The target is a phage integrase N-terminal SAM-like domain-containing protein from Bacillaceae.

Target sequence: MKDTCYYREAWKRYQQDKKIEGYSSLTLKTYCFQYNLLLRFFGDIDMNEFNTDRLKEYLIRSGDHLKPSSLGHRIRCVKSLFRWSHEEGYTLKNPAAKLKEPKLGKRIPKFLSELEIEH

Starting nanobody sequence: QVQLVESGGGLVQAGGSLRLSCAASERISSFVAMGWFRQAPGKEREFVAAIRFIVDRTDYADSVKGRFTISRDNNKNTISLQMNSLKPEDTAVYYCAAADNAFLKEYIEAADHWGQGTQVTVSS

Modelled complex:
Amino acid sequence: MKDTCYYREAWKRYQQDKKIEGYSSLTLKTYCFQYNLLLRFFGDIDMNEFNTDRLKEYLIRSGDHLKPSSLGHRIRCVKSLFRWSHEEGYTLKNPAAKLKEPKLGKRIPKFLSELEIEH
Amino acid sequence: QVQLVESGGGLVQAGGSLRLSCAASERISSFVAMGWFRQAPGKEREFVAAIRFIVDRTDYADSVKGRFTISRDNNKNTISLQMNSLKPEDTAVYYCAAADNAFLKEYIEAADHWGQGTQVTVSS
């Protein structure tokens, strides 16, 4: 049985693993913003208390004003965290597995989105 | 511009009950959390109870657990605090708070908006 893991601790472990995998400091900074925002909405809860409906509500409320590319980035960060959490055994399910990114146009430059802190 | 208005305070005998309400000028679901704090004369304002809307969770100070129940009514755009088995040490001004974050239990500074307060007095 896996130990109980709260969101802050899961984020610390996730961030350490991604640093070892070679994620750039800039990428980790943009990920850090996304995970702090999720913390702001949920608080430091048990990872198993996240479910798909709660994540959808969060994405609607936090992303109401975002361009599709920025909302897509937020969704990818959420999916990456919860996929990792499920693969590591901290959660019984992956509550983000069925989340879908918005359809994107061809003119969204990747590097500008990552540099602009959620443009 | 957010306005929070408390009501329902008053004088009650020890062992009695009282129900506080807090009406918001915006839909309460637009906040991340709302809650109640209290301040007795000569003491610091302290956390009493909170509800976090996305996770639908309630939190209570240890001193009120089992006696107080926080609830919401989306139709009336209010939160309420049902206070049972009241004690003289529950005497305080009770304040409604709302926040765009989930940290009311952890930090009084997390409150973004405050009401004016309503007096609760519990006599022996």

All structures and effects described here come from computational predictions of the interface, not from measurements.

## Step 1: S29Q + R57E

Q: Does S29Q + R57E loosen the binder's hold on the target?

A: Yes, the predicted hold is far weaker. In the starting binder, S29 in CDR1 makes a backbone hydrogen bond with target R61, and R57 in CDR2 forms a salt bridge with target E49. The variant has no reliable pose. Glutamate may repel E49, but the two edits cannot be separated.

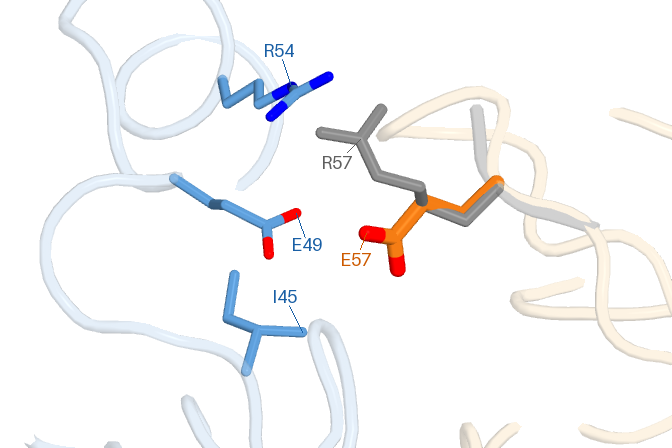
R57E overlaid on the earlier pose near target I45, E49 and R54, with the old side chain gray, the new one orange and target residues blue. These views use one predicted model apiece and draw its polar contacts as dashes; the text counts only contacts that most of the models share.

## Step 2: F103D

Q: What does F103D do to affinity?

A: Predicted affinity falls sharply. The binder's F103, in CDR3, rests against target L39 and R40, and with aspartate no convincing complex emerges. A short, charged side chain probably cannot replace the ring's nonpolar contact, even beside an arginine.

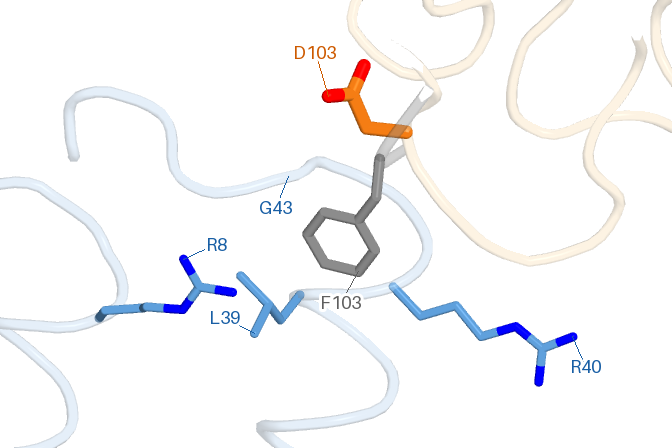
F103D overlaid on the earlier pose near target R8, L39, R40 and G43.

## Step 3: S29L

Q: Is S29L better, worse or the same as the current lead?

A: About the same in predicted binding, so the starting design stays. L29 keeps the backbone hydrogen bond with target R61, although binder S30 loses its own. A backbone contact plausibly accommodates either serine or leucine.

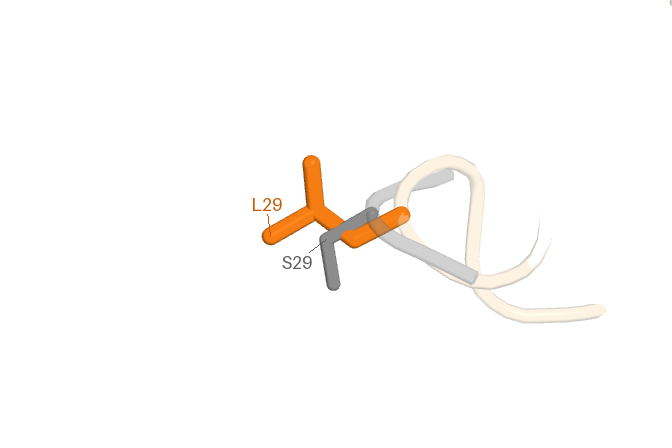
S29L, with no target residue close enough to be drawn.

## Step 4: I54V + R57W

Q: Would I54V + R57W be worth keeping?

A: No, modelled binding declines steeply. The binder's I54, in CDR2, lies against target F41, F42 and E57. Valine shortens that side chain, while tryptophan removes the charge that pairs with target E49. Either could explain why the variant cannot be placed with confidence.

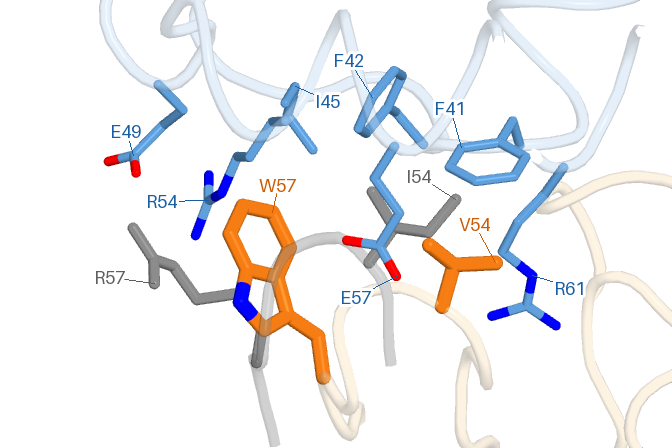
I54V + R57W near target F41, F42, E49 and E57.

## Step 5: A102Y

Q: If I introduce A102Y, does binding go down?

A: Yes, predicted binding drops a long way. Binder A102 and target R40 share a hydrogen bond between their backbones, which brings the chains close together. The tyrosine variant finds no dependable pose, suggesting there is too little room for a ring.

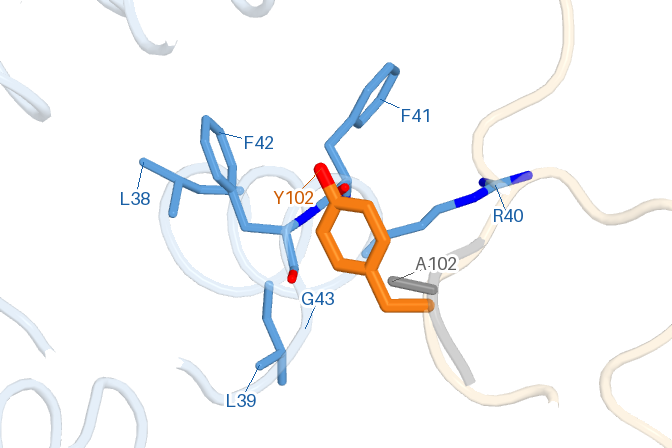
A102Y overlaid on the earlier pose beside target L38 through G43.

## Step 6: S29L + I54F

Q: Does S29L + I54F weaken the hold on the target?

A: No, the predicted hold becomes firmer, and this is now the current lead. Binder L29 retains the backbone bond with target R61. Where I54 touched target F41, F42 and E57, F54 meets F41, E57 and R61. Binder F31 and D100 lose their backbone bonds to target R61 and R40, respectively.

Since S29L alone changes little, I54F probably drives the gain. Its flat ring may suit the target's aromatic F41 and long R61 side chain.

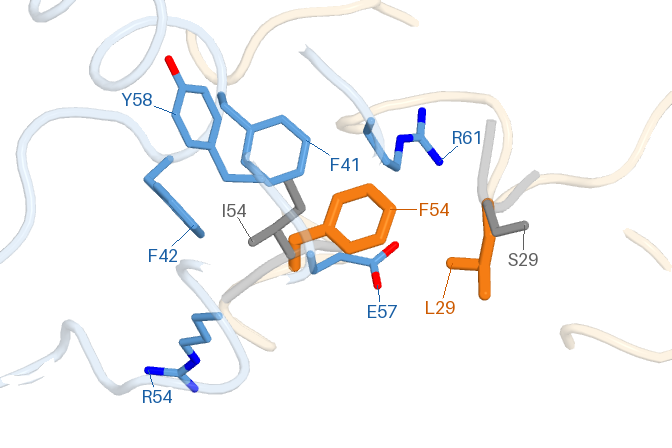
S29L + I54F, with target F41, F42, E57 and R61 among the residues shown.

## Step 7: R57I + A102G

Q: How does R57I + A102G affect affinity?

A: Computed affinity decreases greatly, and no trustworthy pose remains. In the current lead, A102 both bonds to target R40 and nestles against target F42. Glycine removes its methyl group and adds flexibility, while isoleucine gives up the salt bridge to target E49. Either loss could matter.

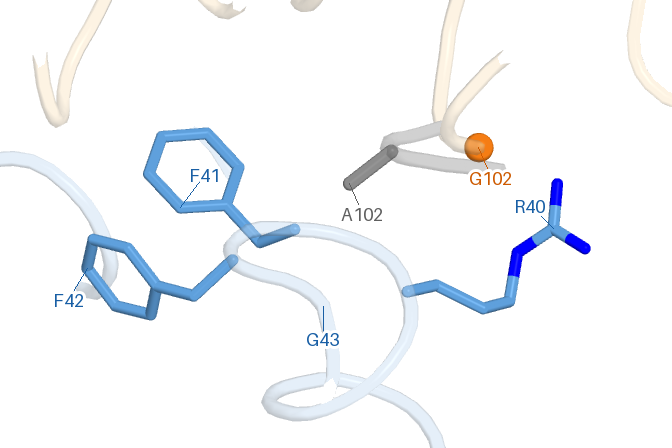
A102G overlaid on the earlier pose beside target R40, F41, F42 and G43.

## Step 8: L29D + F54L

Q: How does L29D + F54L compare with the current lead?

A: It is predicted to bind far worse, with its placement uncertain. Leucine removes the ring lying against target F41, E57 and R61, and aspartate adds a charge at a position that made a backbone bond with R61. Losing the ring is a plausible cause, but it is not isolated here.

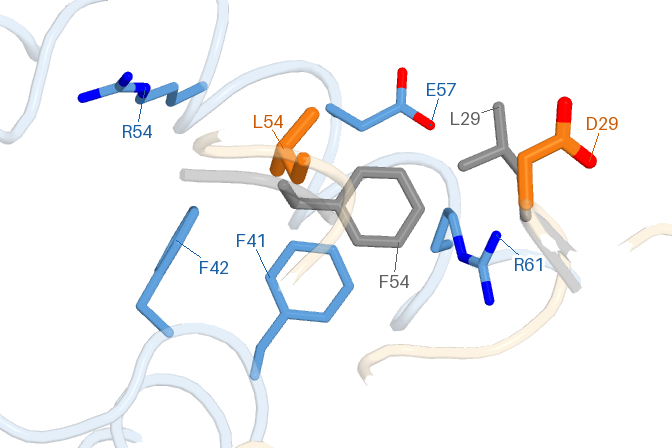
L29D + F54L overlaid on the earlier pose, with target F41, F42, E57 and R61.

## Step 9: F54W + R57Y

Q: Is F54W + R57Y worth adopting?

A: No, expected binding is much poorer. Tryptophan enlarges the ring facing target F41, E57 and R61, and tyrosine cannot form the salt bridge with target E49. Crowding is possible, but without a credible pose there are no new contacts to confirm it.

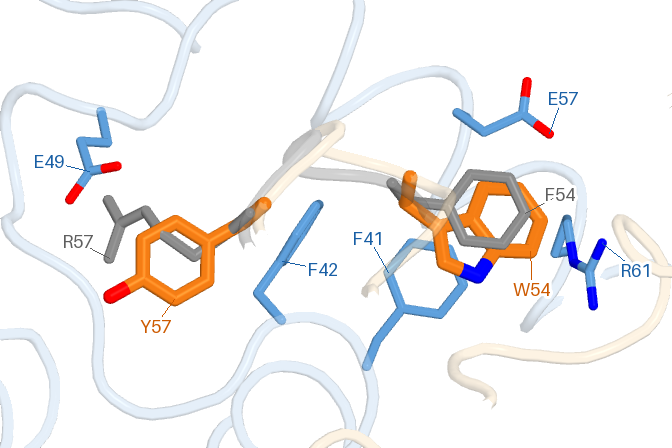
F54W + R57Y overlaid on the earlier pose near target F41, F42, E49, E57 and R61.

## Step 10: R57I + F103L

Q: Does binding drop if I introduce R57I + F103L?

A: No, predicted binding goes up, and both edits join the current lead. Binder position 57 trades its salt bridge with target E49 for nonpolar contact with target I45. L103 touches target R40 but loses L39, and binder E106 gains a salt bridge with target R8.

Neither edit earns the credit alone. Still, the E49 bridge appears dispensable here, which casts suspicion on A102G in step 7.

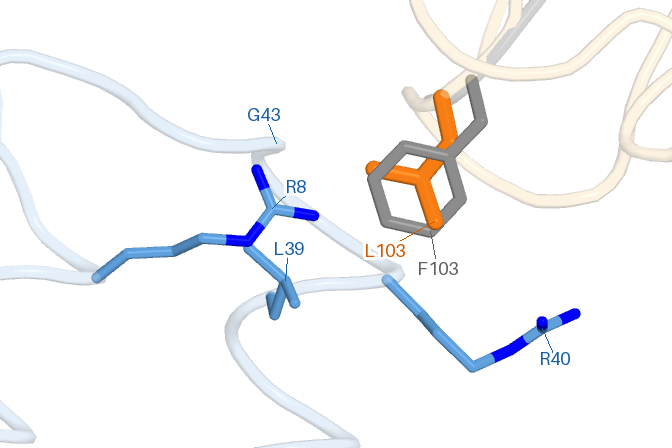
F103L near target R8, L39, R40 and G43.

## Step 11: D100Q

Q: Does D100Q reduce the binder's grip?

A: No, the modelled grip tightens, and the edit is carried forward. Binder D100 had no stable target contact, and Q100 only grazes target R40. Meanwhile, binder L103 shifts from target R40 to L39. Removing the charge may let CDR3 settle differently, though the contacts do not clearly explain the gain.

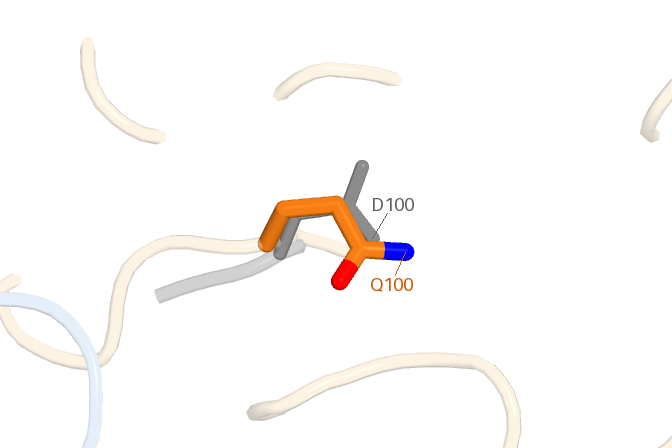
D100Q, with no target residue near enough to show.

## Step 12: V55Y + I57M

Q: What is the effect of V55Y + I57M on affinity?

A: Predicted affinity falls heavily, and the binder docks differently. Its V55 had touched target F42 and R54, with a backbone bond to the latter, while I57 met target I45. Now Y55 contacts target F41, R61 and S62, and M57 contacts target F41, E57 and R61. The longer side chains may not fit the original arrangement.

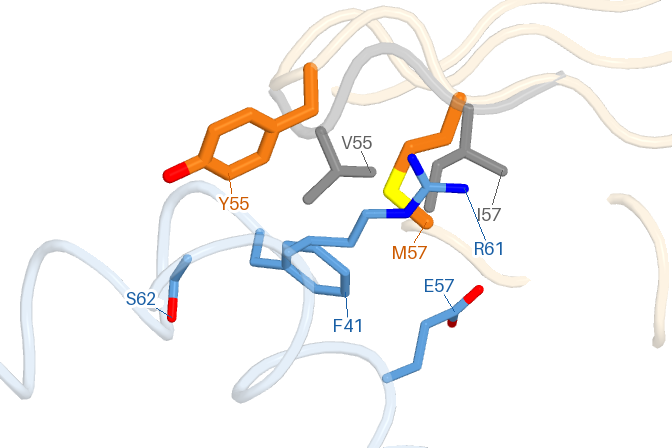
V55Y + I57M near target F41, E57, R61 and S62, with the old binder overlaid on the new pose.

## Step 13: I57L + N101R

Q: Is I57L + N101R better than the current lead, worse, or the same?

A: Far worse in predicted binding, with no well-defined complex. The lead's I57 sits against target I45, and its N101 against target R40. Arginine could repel R40, although leucine's different branching may also contribute.

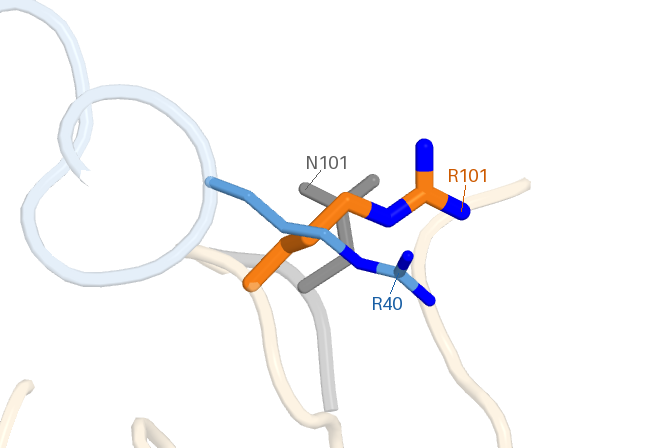
N101R beside target R40.

## Step 14: V32A

Q: Would V32A be worth carrying forward?

A: No, computed binding declines sharply. Binder V32 leans on target F41, whereas alanine makes no lasting contact. Binder F54 also loses target E57, binder I57 picks up target E49, and binder E106 approaches the similarly charged target D44. Valine's bulk seems to help seat the wider interface.

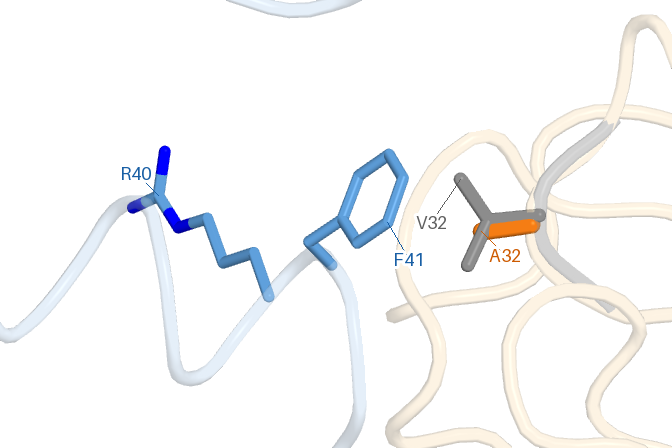
V32A near target R40 and F41, with the old binder overlaid on the new pose.

## Step 15: R52W + V55L

Q: If I make R52W + V55L, does binding fall?

A: Yes, predicted binding falls steeply, leaving no reliable pose. Binder R52 hydrogen-bonds to the backbone of target F42, and V55 fits against target F42 and R54. Tryptophan may disrupt that bond, or leucine may crowd its site.

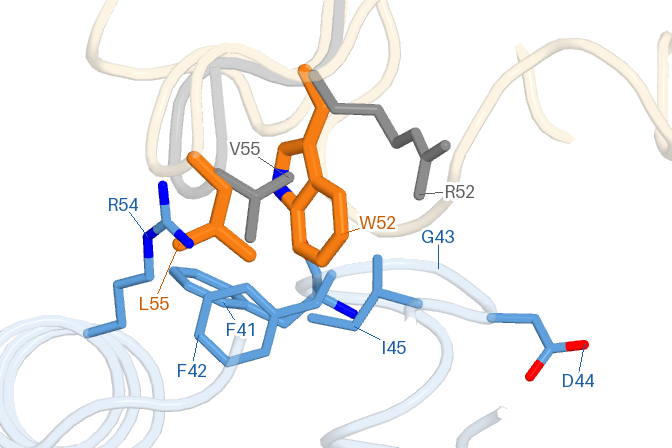
R52W + V55L overlaid on the earlier pose near target F41 through I45 and R54.

## Step 16: S30K + Y107D

Q: Does S30K + Y107D loosen the hold?

A: Yes, the predicted hold is much weaker. Binder S30 only brushes target R61, while K30 makes a backbone bond with it. Binder Y107 lightly touches target R8, while D107 has no steady partner. These small contact changes do not explain so large a loss.

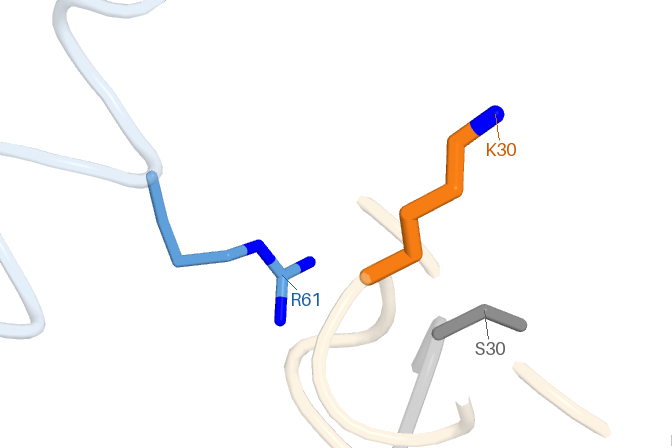
S30K beside target R61.

## The resulting design

The best design comes from step 11 and carries S29L + I54F + R57I + D100Q + F103L. It is predicted to bind far better than the start, with a confidently modelled interface.

Final sequence: QVQLVESGGGLVQAGGSLRLSCAASERILSFVAMGWFRQAPGKEREFVAAIRFFVDITDYADSVKGRFTISRDNNKNTISLQMNSLKPEDTAVYYCAAAQNALLKEYIEAADHWGQGTQVTVSS

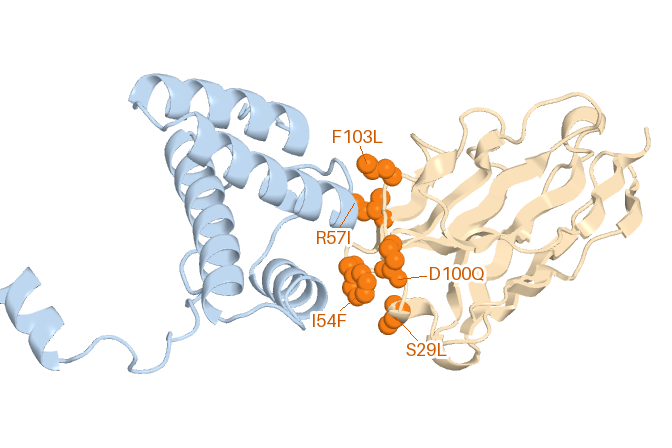
The whole final complex, with the target pale blue, the binder pale orange and side chains that differ from the start as orange spheres.

## What this target wants

The predictions favor well-sized nonpolar side chains covering target L39, F41, F42 and I45. On the binder, that means valine at 32, phenylalanine at 54, compact branched residues such as V55 and I57, and leucine or phenylalanine at 103.

Polar contacts complete the modelled interface. Binder R52 bonds to the backbone of target F42, while binder L29, V55 and A102 make backbone bonds with target R61, R54 and R40, respectively. Binder E106 pairs with target R8. Near target R40, the favored binder residues are neutral Q100 and N101 and a small A102.

The predictions argue most clearly against shrinking binder V32, putting a large ring at 102 or placing aspartate at 103. Glycine at 102, arginine at 101, tryptophan at 52 or 54, and larger residues at 55 also look risky, though each appears only alongside another edit.